Binder substitutions against a Gemmata DUF4279 protein

The target is a DUF4279 domain-containing protein from Gemmata.

Target sequence: MPGCVLRVDGAEFDPDAFLSASGLVTDTIYHRGDRRSARAIHTTSGFTALVCDEDENGFAGQVRSAIQYLHANSAALSHLRSCPGIAAVLDFGCDFPVQEVAGRFYQLPLALLTECTALGIEIELSVYATQ

Starting minibinder sequence: MRIKIRIKKDGEIIKIRFVFELDGGKKELLIDFFVFIDKDGNVVILEYEVEDEDDDVSDEEKEKLIEESEKFIEKILKN

Here is the predicted structure of the unmutated complex.
């Protein structure tokens, strides 16, 4: 299972100012115009922060880690409301079996949705069909 | 098929956007759902809106993707 990542970016976002003011710990910082790959350039400035590295307990464990992360970093993350024009997203990696209903897919507790909304953070599930 | 799903709560309404990348990314379908969880914990899908910008997704494929999306929503929000 891929881990959970907080991603924040925007064309007019200043990640250095945000990180300096908030004290949030991050993994990657990039700026508009930076080389992203051999053929691509970043069109926004932003950062990523690892919320959950690996998850032996599956999606439920990633959700629990995300809730704990938001609680532990709520003061720092509250600075996001001062940043116009950003997209702030908790990104969860998933598989989505198109032909099958497993009954234990991806349960998102209302508490997580409520806390994300209070911080201006959206949830993203990035999935692909296996066969 | 890759699927990006964006979820946010706006008051009592949960907005869920599905972005389907079809045919190796050559086709794209967007479906927005507006969802409410009632006092008993039941997931109620109030409405959905489909956007097929290039008009290149068949009605049959749209219907299938809507149905699968509804099943997915009910499972991820069920308490």
């Amino acid at each position: 299972m891929p881990g959970c990542v907080l991603r924040v970016d925007g064309a007019e976002f200043d990640p250095d100012a945000f990180l300096s003011a908030s004290g949030l710990v991050t993994d990657t910082i990039y700026h508009r115009g930076d080389r992203r790959s051999a053929r691509a350039i970043h069109t926004t400035s932003g950062f990523t922060a690892l919320v959950c590295d690996e998850d032996e307990n599956g999606f439920a464990g990633q959700v629990r880690s995300a809730i704990q992360y938001l609680h532990a970093n709520s003061a720092a993350l509250s600075h996001l409301r001062s940043c116009p024009g950003i997209a702030a997203v908790l990104d969860f990696g998933c598989d989505f079996p198109v032909q099958e209903v497993a009954g234990r897919f991806y349960q998102l507790p209302l508490a997580l949705l409520t806390e994300c909304t209070a911080l201006g953070i959206e949830i993203e599930l990035s999935v692909y069909a296996t066969q | 098929m890759r699927i990006k799903i964006r979820i946010k709560k706006d008051g009592e309404i949960i907005k869920i956007r599905f972005v389907f990348e079809l045919d190796g990314g050559k086709k794209e379908l967007l479906i927005d759902f507006f969802v409410f969880i009632d006092k008993d914990g039941n997931v109620v899908i109030l409405e959905y809106e489909v956007e097929d910008e290039d008009d290149d997704v068949s009605d049959e494929e749209k219907e299938k993707l809507i149905e699968e999306s509804e099943k997915f929503i009910e499972k991820i929000l069920k308490n």

Every structure and outcome here is a computed prediction, and none rests on measurement.

Round 1. Do the binder substitutions R to K at position 17 and E to I at position 28 make it a weaker binder?

Result: Not weaker, just about equivalent in the prediction. Both strand positions lack steady target contact before and after, which probably explains the tolerance, although the binder's K9 stops resting on target L113. The starting design remains the baseline.

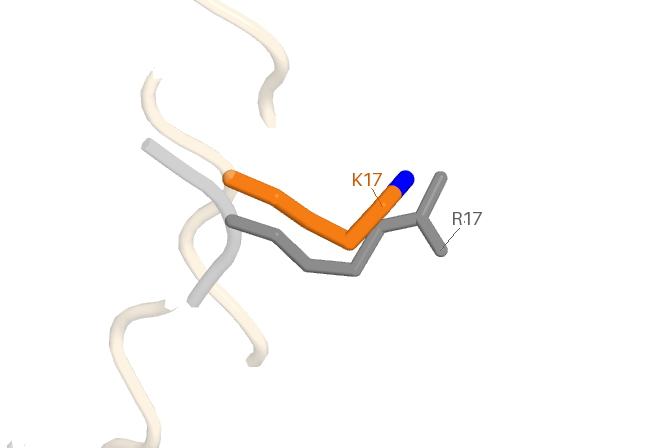
R to K at position 17, with the old side chain gray and the new one orange; target residues, blue in close-ups, are too distant to appear. Here and below, any dashes link polar atoms that lie close in one sampled model; some don't hold up in repeat predictions, and the text doesn't count them.

Round 2. Is affinity likely to rise or fall with I to K at position 3, E to I at 68 and K to R at 78?

Result: It is predicted to fall sharply, with no reliable bound arrangement. The baseline's I3 lies against target V127 and hydrogen-bonds to its backbone, whereas E68 and K78 contribute little contact. A charge beside that nonpolar valine is a plausible cause, though not an isolated one. The baseline stays.

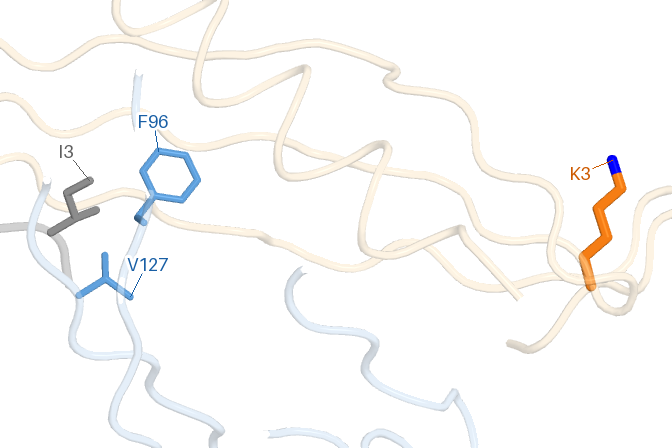
I to K at position 3, overlaid on the earlier design's pose, near target F96 and V127.

Round 3. Do I to A at position 3, K to N at 4 and K to W at 9 leave binding intact?

Result: No, predicted binding is badly impaired and the binder's placement is uncertain. These substitutions shrink the side chain against target V127, replace a hydrogen-bond partner of target S126, and put a bulky ring where lysine meets target L110 and L113. Any could contribute, and none is kept.

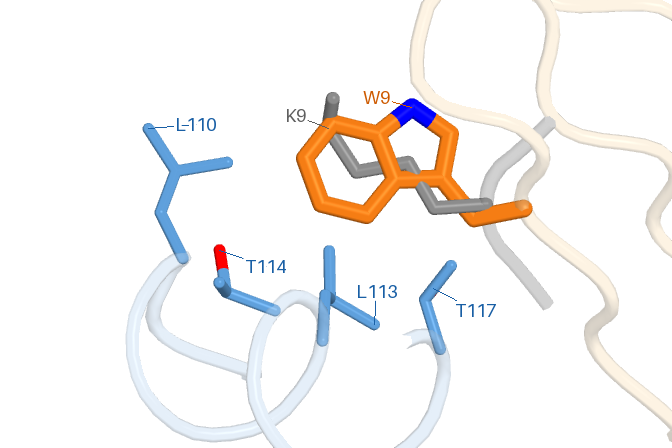
K to W at position 9, with target L110, L113, T114 and T117.

Round 4. Would you expect R to S at position 2 and K to R at 4 to loosen the binder's hold?

Result: Yes, the modelled hold loosens greatly. Position 2 only grazes the target either way. The binder's K4 hydrogen-bonds to target S126, but R4 merely brushes target E124 and L125, and the binder shifts. Preserving charge may not preserve the geometry this site needs. The baseline stands.

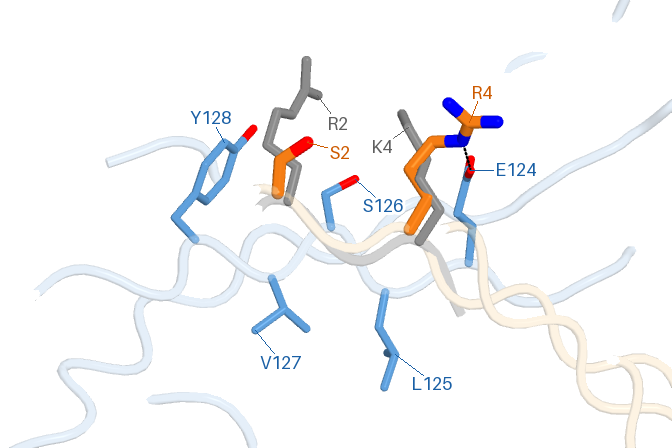
K to R at position 4 and R to S at 2, beside target residues E124 through Y128.

Round 5. Only variants that improve binding are worth keeping. Does one with K to V at position 4, K to A at 8 and K to Q at 75 qualify?

Result: It doesn't; predicted binding drops steeply, with no dependable complex. Valine's side chain cannot hydrogen-bond to target S126, and alanine cannot replace K8's salt bridge to target E122. Those losses seem likelier causes than replacing the binder's lightly engaged K75. The baseline is retained.

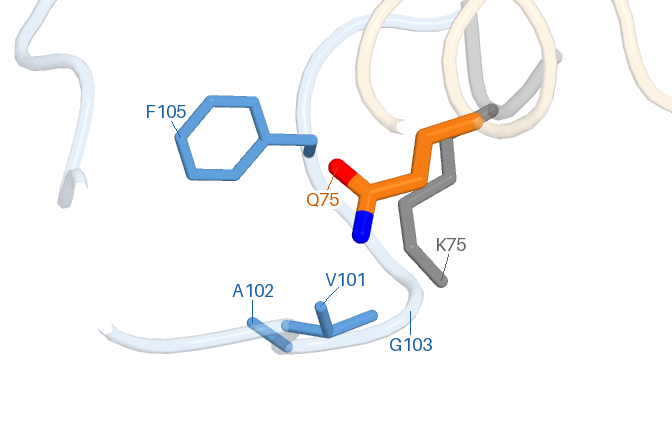
K to Q at position 75, placed on the earlier design's pose, near target V101, A102, G103 and F105.

Round 6. Might I to L at position 5 and F to W at 72 weaken the binder?

Result: Yes, it is predicted to be weaker. The binder's L5 preserves the backbone bond and packing with target L125. On the binder's helix, W72 keeps target Y106 but trades L125 for V98 and V127. The larger ring may fit less well despite reaching new partners, though the leucine could also matter. Neither is adopted.

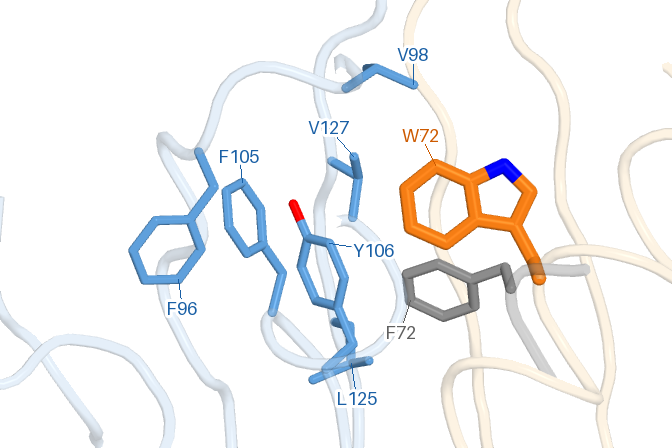
F to W at position 72, among target residues including V98, Y106, L125 and V127.

Round 7. Assess whether R to L at position 2, R to M at 6 and I to F at 7 together gain or lose affinity.

Result: A large loss is predicted, and no trustworthy pose emerges. Methionine cannot reproduce the salt bridges from the binder's R6 to target E122 and E124. Phenylalanine also adds bulk where the binder's strand pairs with target I123. Either could be responsible, and the baseline is unchanged.

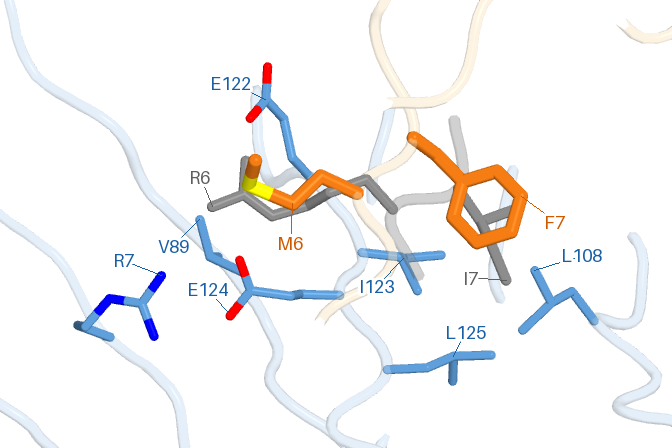
I to F at position 7 and R to M at 6, with target residues including E122, I123 and E124.

Round 8. Does binding survive K to R at position 71 and K to V at 78?

Result: Yes, and predicted binding improves. Position 71 has no steady contact either way. Where the binder's K78 only skims target Q107, V78 nestles against it and forms backbone hydrogen bonds with target L108 and L110. Binder I14 and I76 also gain packing on target L113 and L108, respectively. A better-seated tail probably helps, and both substitutions enter the baseline.

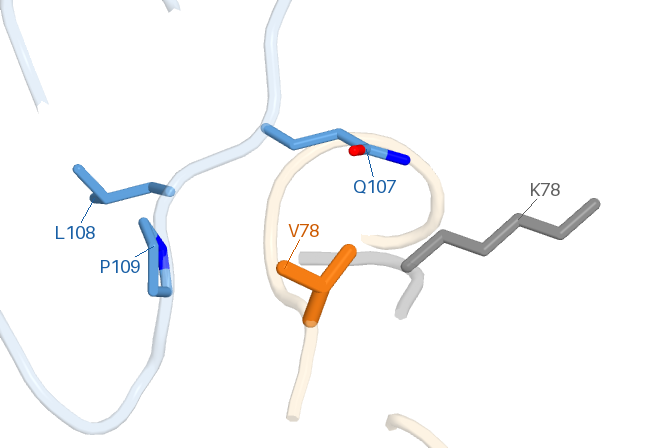
K to V at position 78, beside target Q107, L108 and P109.

Round 9. Would I to V at position 3 and I to M at 14 loosen the hold?

Result: Yes, it is predicted to loosen greatly. The binder's V3 retains the backbone bond to target V127 but loses isoleucine's packing against V98 and V127. Binder M14 scarcely reaches target L113, and V78's backbone bonds disappear. Even conservative swaps can apparently leave nonpolar surfaces poorly covered. Both are discarded.

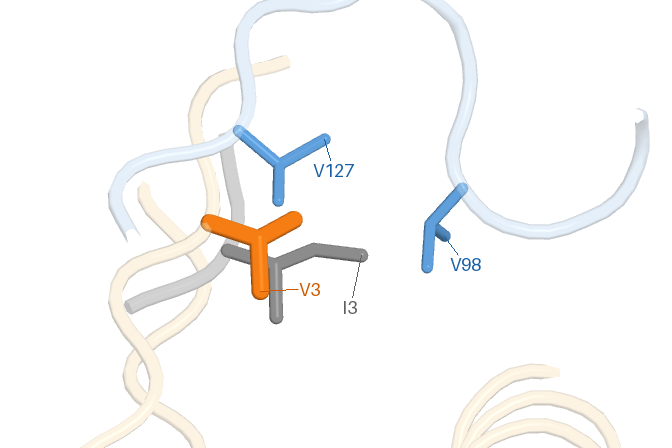
I to V at position 3, with target V98 and V127.

Round 10. If only improvements count, do I to W at position 3 and K to T at 9 qualify?

Result: They don't; predicted binding goes down. The binder's W3 keeps isoleucine's partners, and T9 hydrogen-bonds to target T117. However, binder positions 7, 9 and 14 all lose their packing on target L113. Uncovering that leucine may outweigh the gains, so the baseline stays.

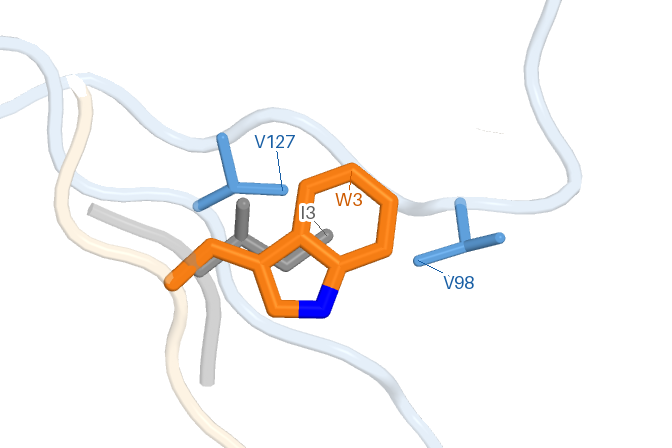
I to W at position 3, with target V98 and V127.

Round 11. Is the binder weaker with M to F at position 1, I to M at 7 and K to Y at 75?

Result: Not weaker, just roughly equivalent as modelled. The binder's F1 adds packing on target A129, and Y75 rests on target G103 instead of A102. Binder M7 keeps the backbone bond to target I123 while exchanging L113 for L108 and L125, suggesting that a flexible nonpolar chain fits here. None is carried forward.

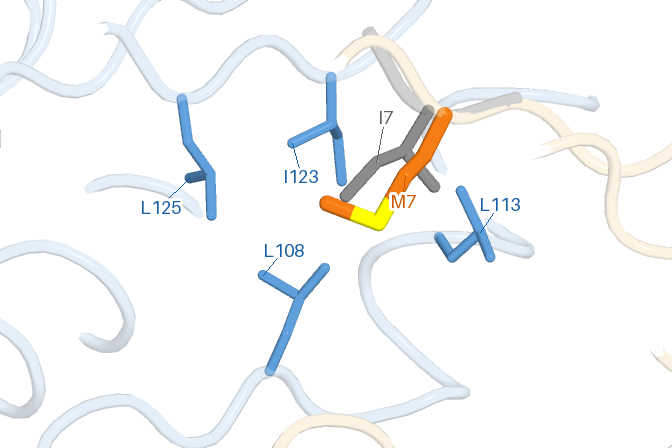
I to M at position 7, among target L108, L113, I123 and L125.

Round 12. Is a variant with R to I at position 2, E to F at 68 and N to Q at 79 likely to gain or lose affinity?

Result: It is predicted to gain. The binder's I2 lies against target Y128 and F68 against target V101, where the charged originals made little or no contact. Position 79 still just brushes target L110, while binder K4 regains its hydrogen bond to target S126. The added nonpolar contact plausibly helps, and all three join the baseline.

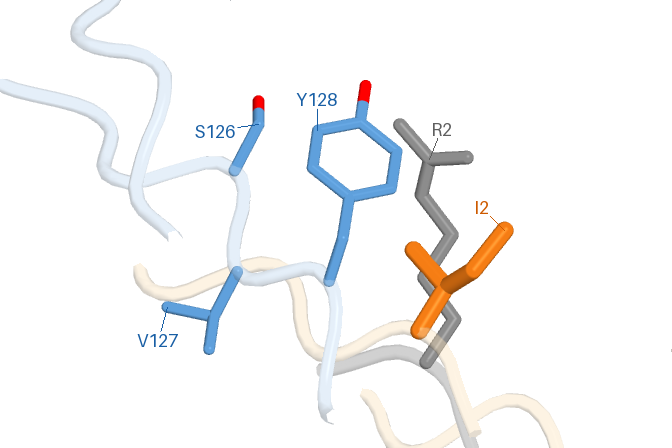
R to I at position 2, beside target S126, V127 and Y128.

Round 13. Do I to V at position 2, R to K at 6 and I to W at 7 leave binding intact?

Result: No, predicted binding suffers heavily, leaving the pose unresolved. Lysine keeps the charge but lacks the broad, branched tip with which the binder's R6 can engage target E122 and E124. Tryptophan may crowd the site by target L113, and valine offers target Y128 less surface. The causes cannot be separated, and the baseline stands.

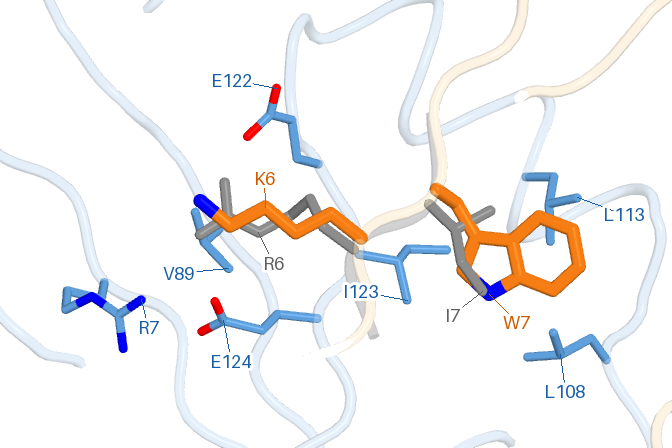
R to K at position 6 and I to W at 7, with target residues including L113, E122 and E124.

Round 14. Would you expect a looser hold from I to K at position 2 and F to Y at 72?

Result: Yes, the computed hold loosens. The binder's K2 still lies against target Y128, but Y72 leaves target F96 and L125 for F105, and binder K4 loses target S126. Tyrosine's hydroxyl may be unwelcome in these nonpolar surroundings, though the lysine could share responsibility. Neither is kept.

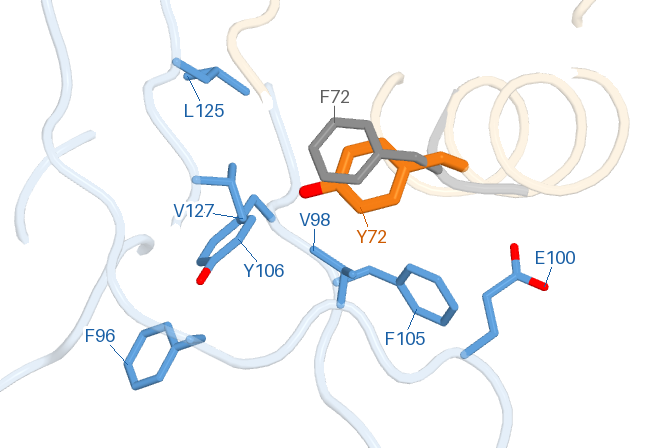
F to Y at position 72, among target residues including F96, F105 and L125.

Round 15. With room only for better binders, does a variant with R to S at position 6, K to R at 8 and I to V at 14 qualify?

Result: It doesn't; predicted binding falls a long way. The binder's S6 gives up the salt bridges to target E122 and E124 and the packing on V89. Binder R8 still pairs with E122 but no longer packs against it, and V14 hardly reaches target L113. Both charge pairing and nonpolar cover appear to suffer. The baseline remains.

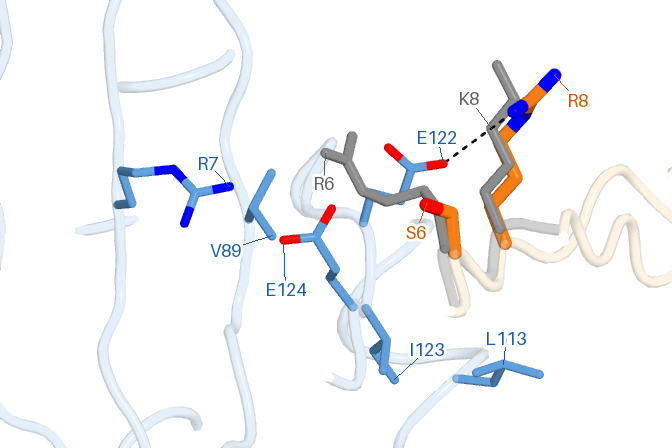
R to S at position 6 and K to R at 8, with target residues including V89, E122 and E124.

Round 16. Do M to N at position 1, I to R at 7 and F to M at 72 make a weaker binder?

Result: Yes, it is predicted to be far weaker. The binder shifts, and its positions 1, 3 and 7 lose their backbone bonds to target A129, V127 and I123. Binder M72 keeps target F96 but loses L125. Placing arginine at the nonpolar site by target L113 may be what displaces the strand. The baseline is retained.

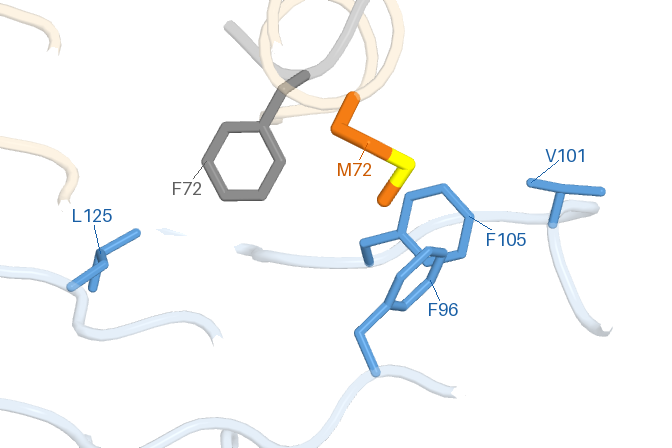
F to M at position 72, with target F96, V101, F105 and L125.

Round 17. Assess whether L to I at position 30, K to G at 75 and I to M at 76 gain or lose affinity.

Result: A gain is predicted. Position 30 makes no steady target contact, and position 75 touches only lightly before and after. The binder's M76 gives up packing on target Y106 and Q107, keeps L108, and adds a backbone bond to target G103. Binder I7 gains packing on target L108 and I123. Glycine's flexibility may let the helix end settle differently, though no substitution is isolated. All three enter the baseline.

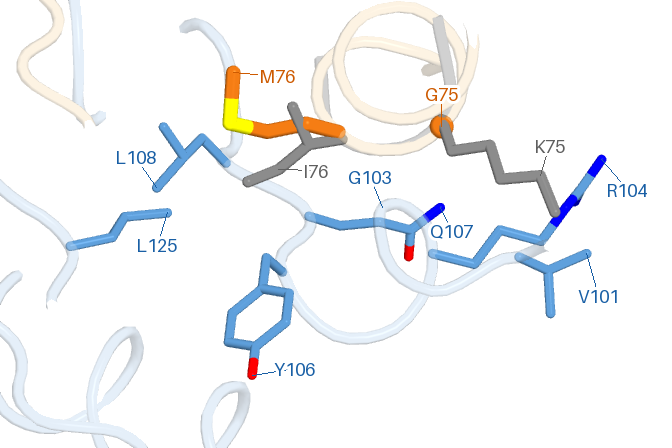
I to M at position 76 and K to G at 75, with target residues including G103, Y106, Q107 and L108.

This design is the best overall. It combines the substitutions from rounds 8, 12 and 17, has a confidently modelled interface, and is predicted to bind far better than the start.

Final sequence: MIIKIRIKKDGEIIKIRFVFELDGGKKELIIDFFVFIDKDGNVVILEYEVEDEDDDVSDEEKEKLIEFSERFIEGMLVQ

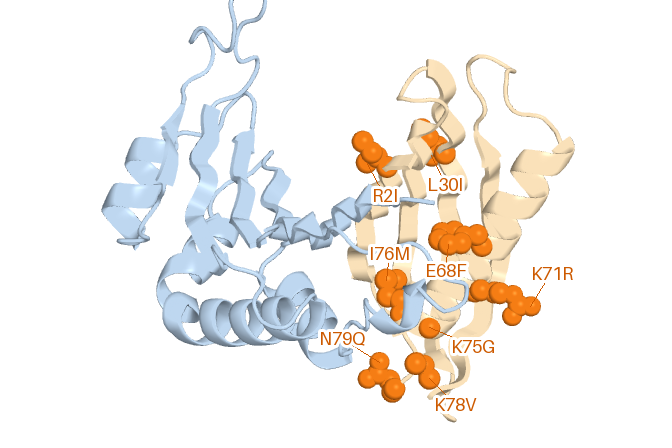
The final complex, with the target pale blue, the binder pale orange and side chains that differ from the start as orange spheres.

The predictions favor a binder strand whose positions 1, 3, 5 and 7 pair through the backbone with target A129, V127, L125 and I123. They favor isoleucine at binder positions 3, 5 and 7, with methionine tolerated at 7, and isoleucine at 2 against target Y128. The polar contacts call for the binder's K4 by target S126, R6 between target E122 and E124, and K8 by E122, with K9 resting on target L110.

On the binder's helix, the predictions favor F72 against target Y106 and L125, and G75 with M76 beside the target loop carrying G103 and L108. Binder F68 and V78 arrive with predicted gains, but their contacts do not persist in the final model, so their roles are less certain.

Predicted losses accompany charged or smaller residues at binder position 3, aromatic or charged residues at 7, and every replacement tried at 4, 5, 6, 8, 9, 14 and 72, even conservative ones. These are best avoided, bearing in mind that the substitutions come in groups and no single one is shown to be the cause.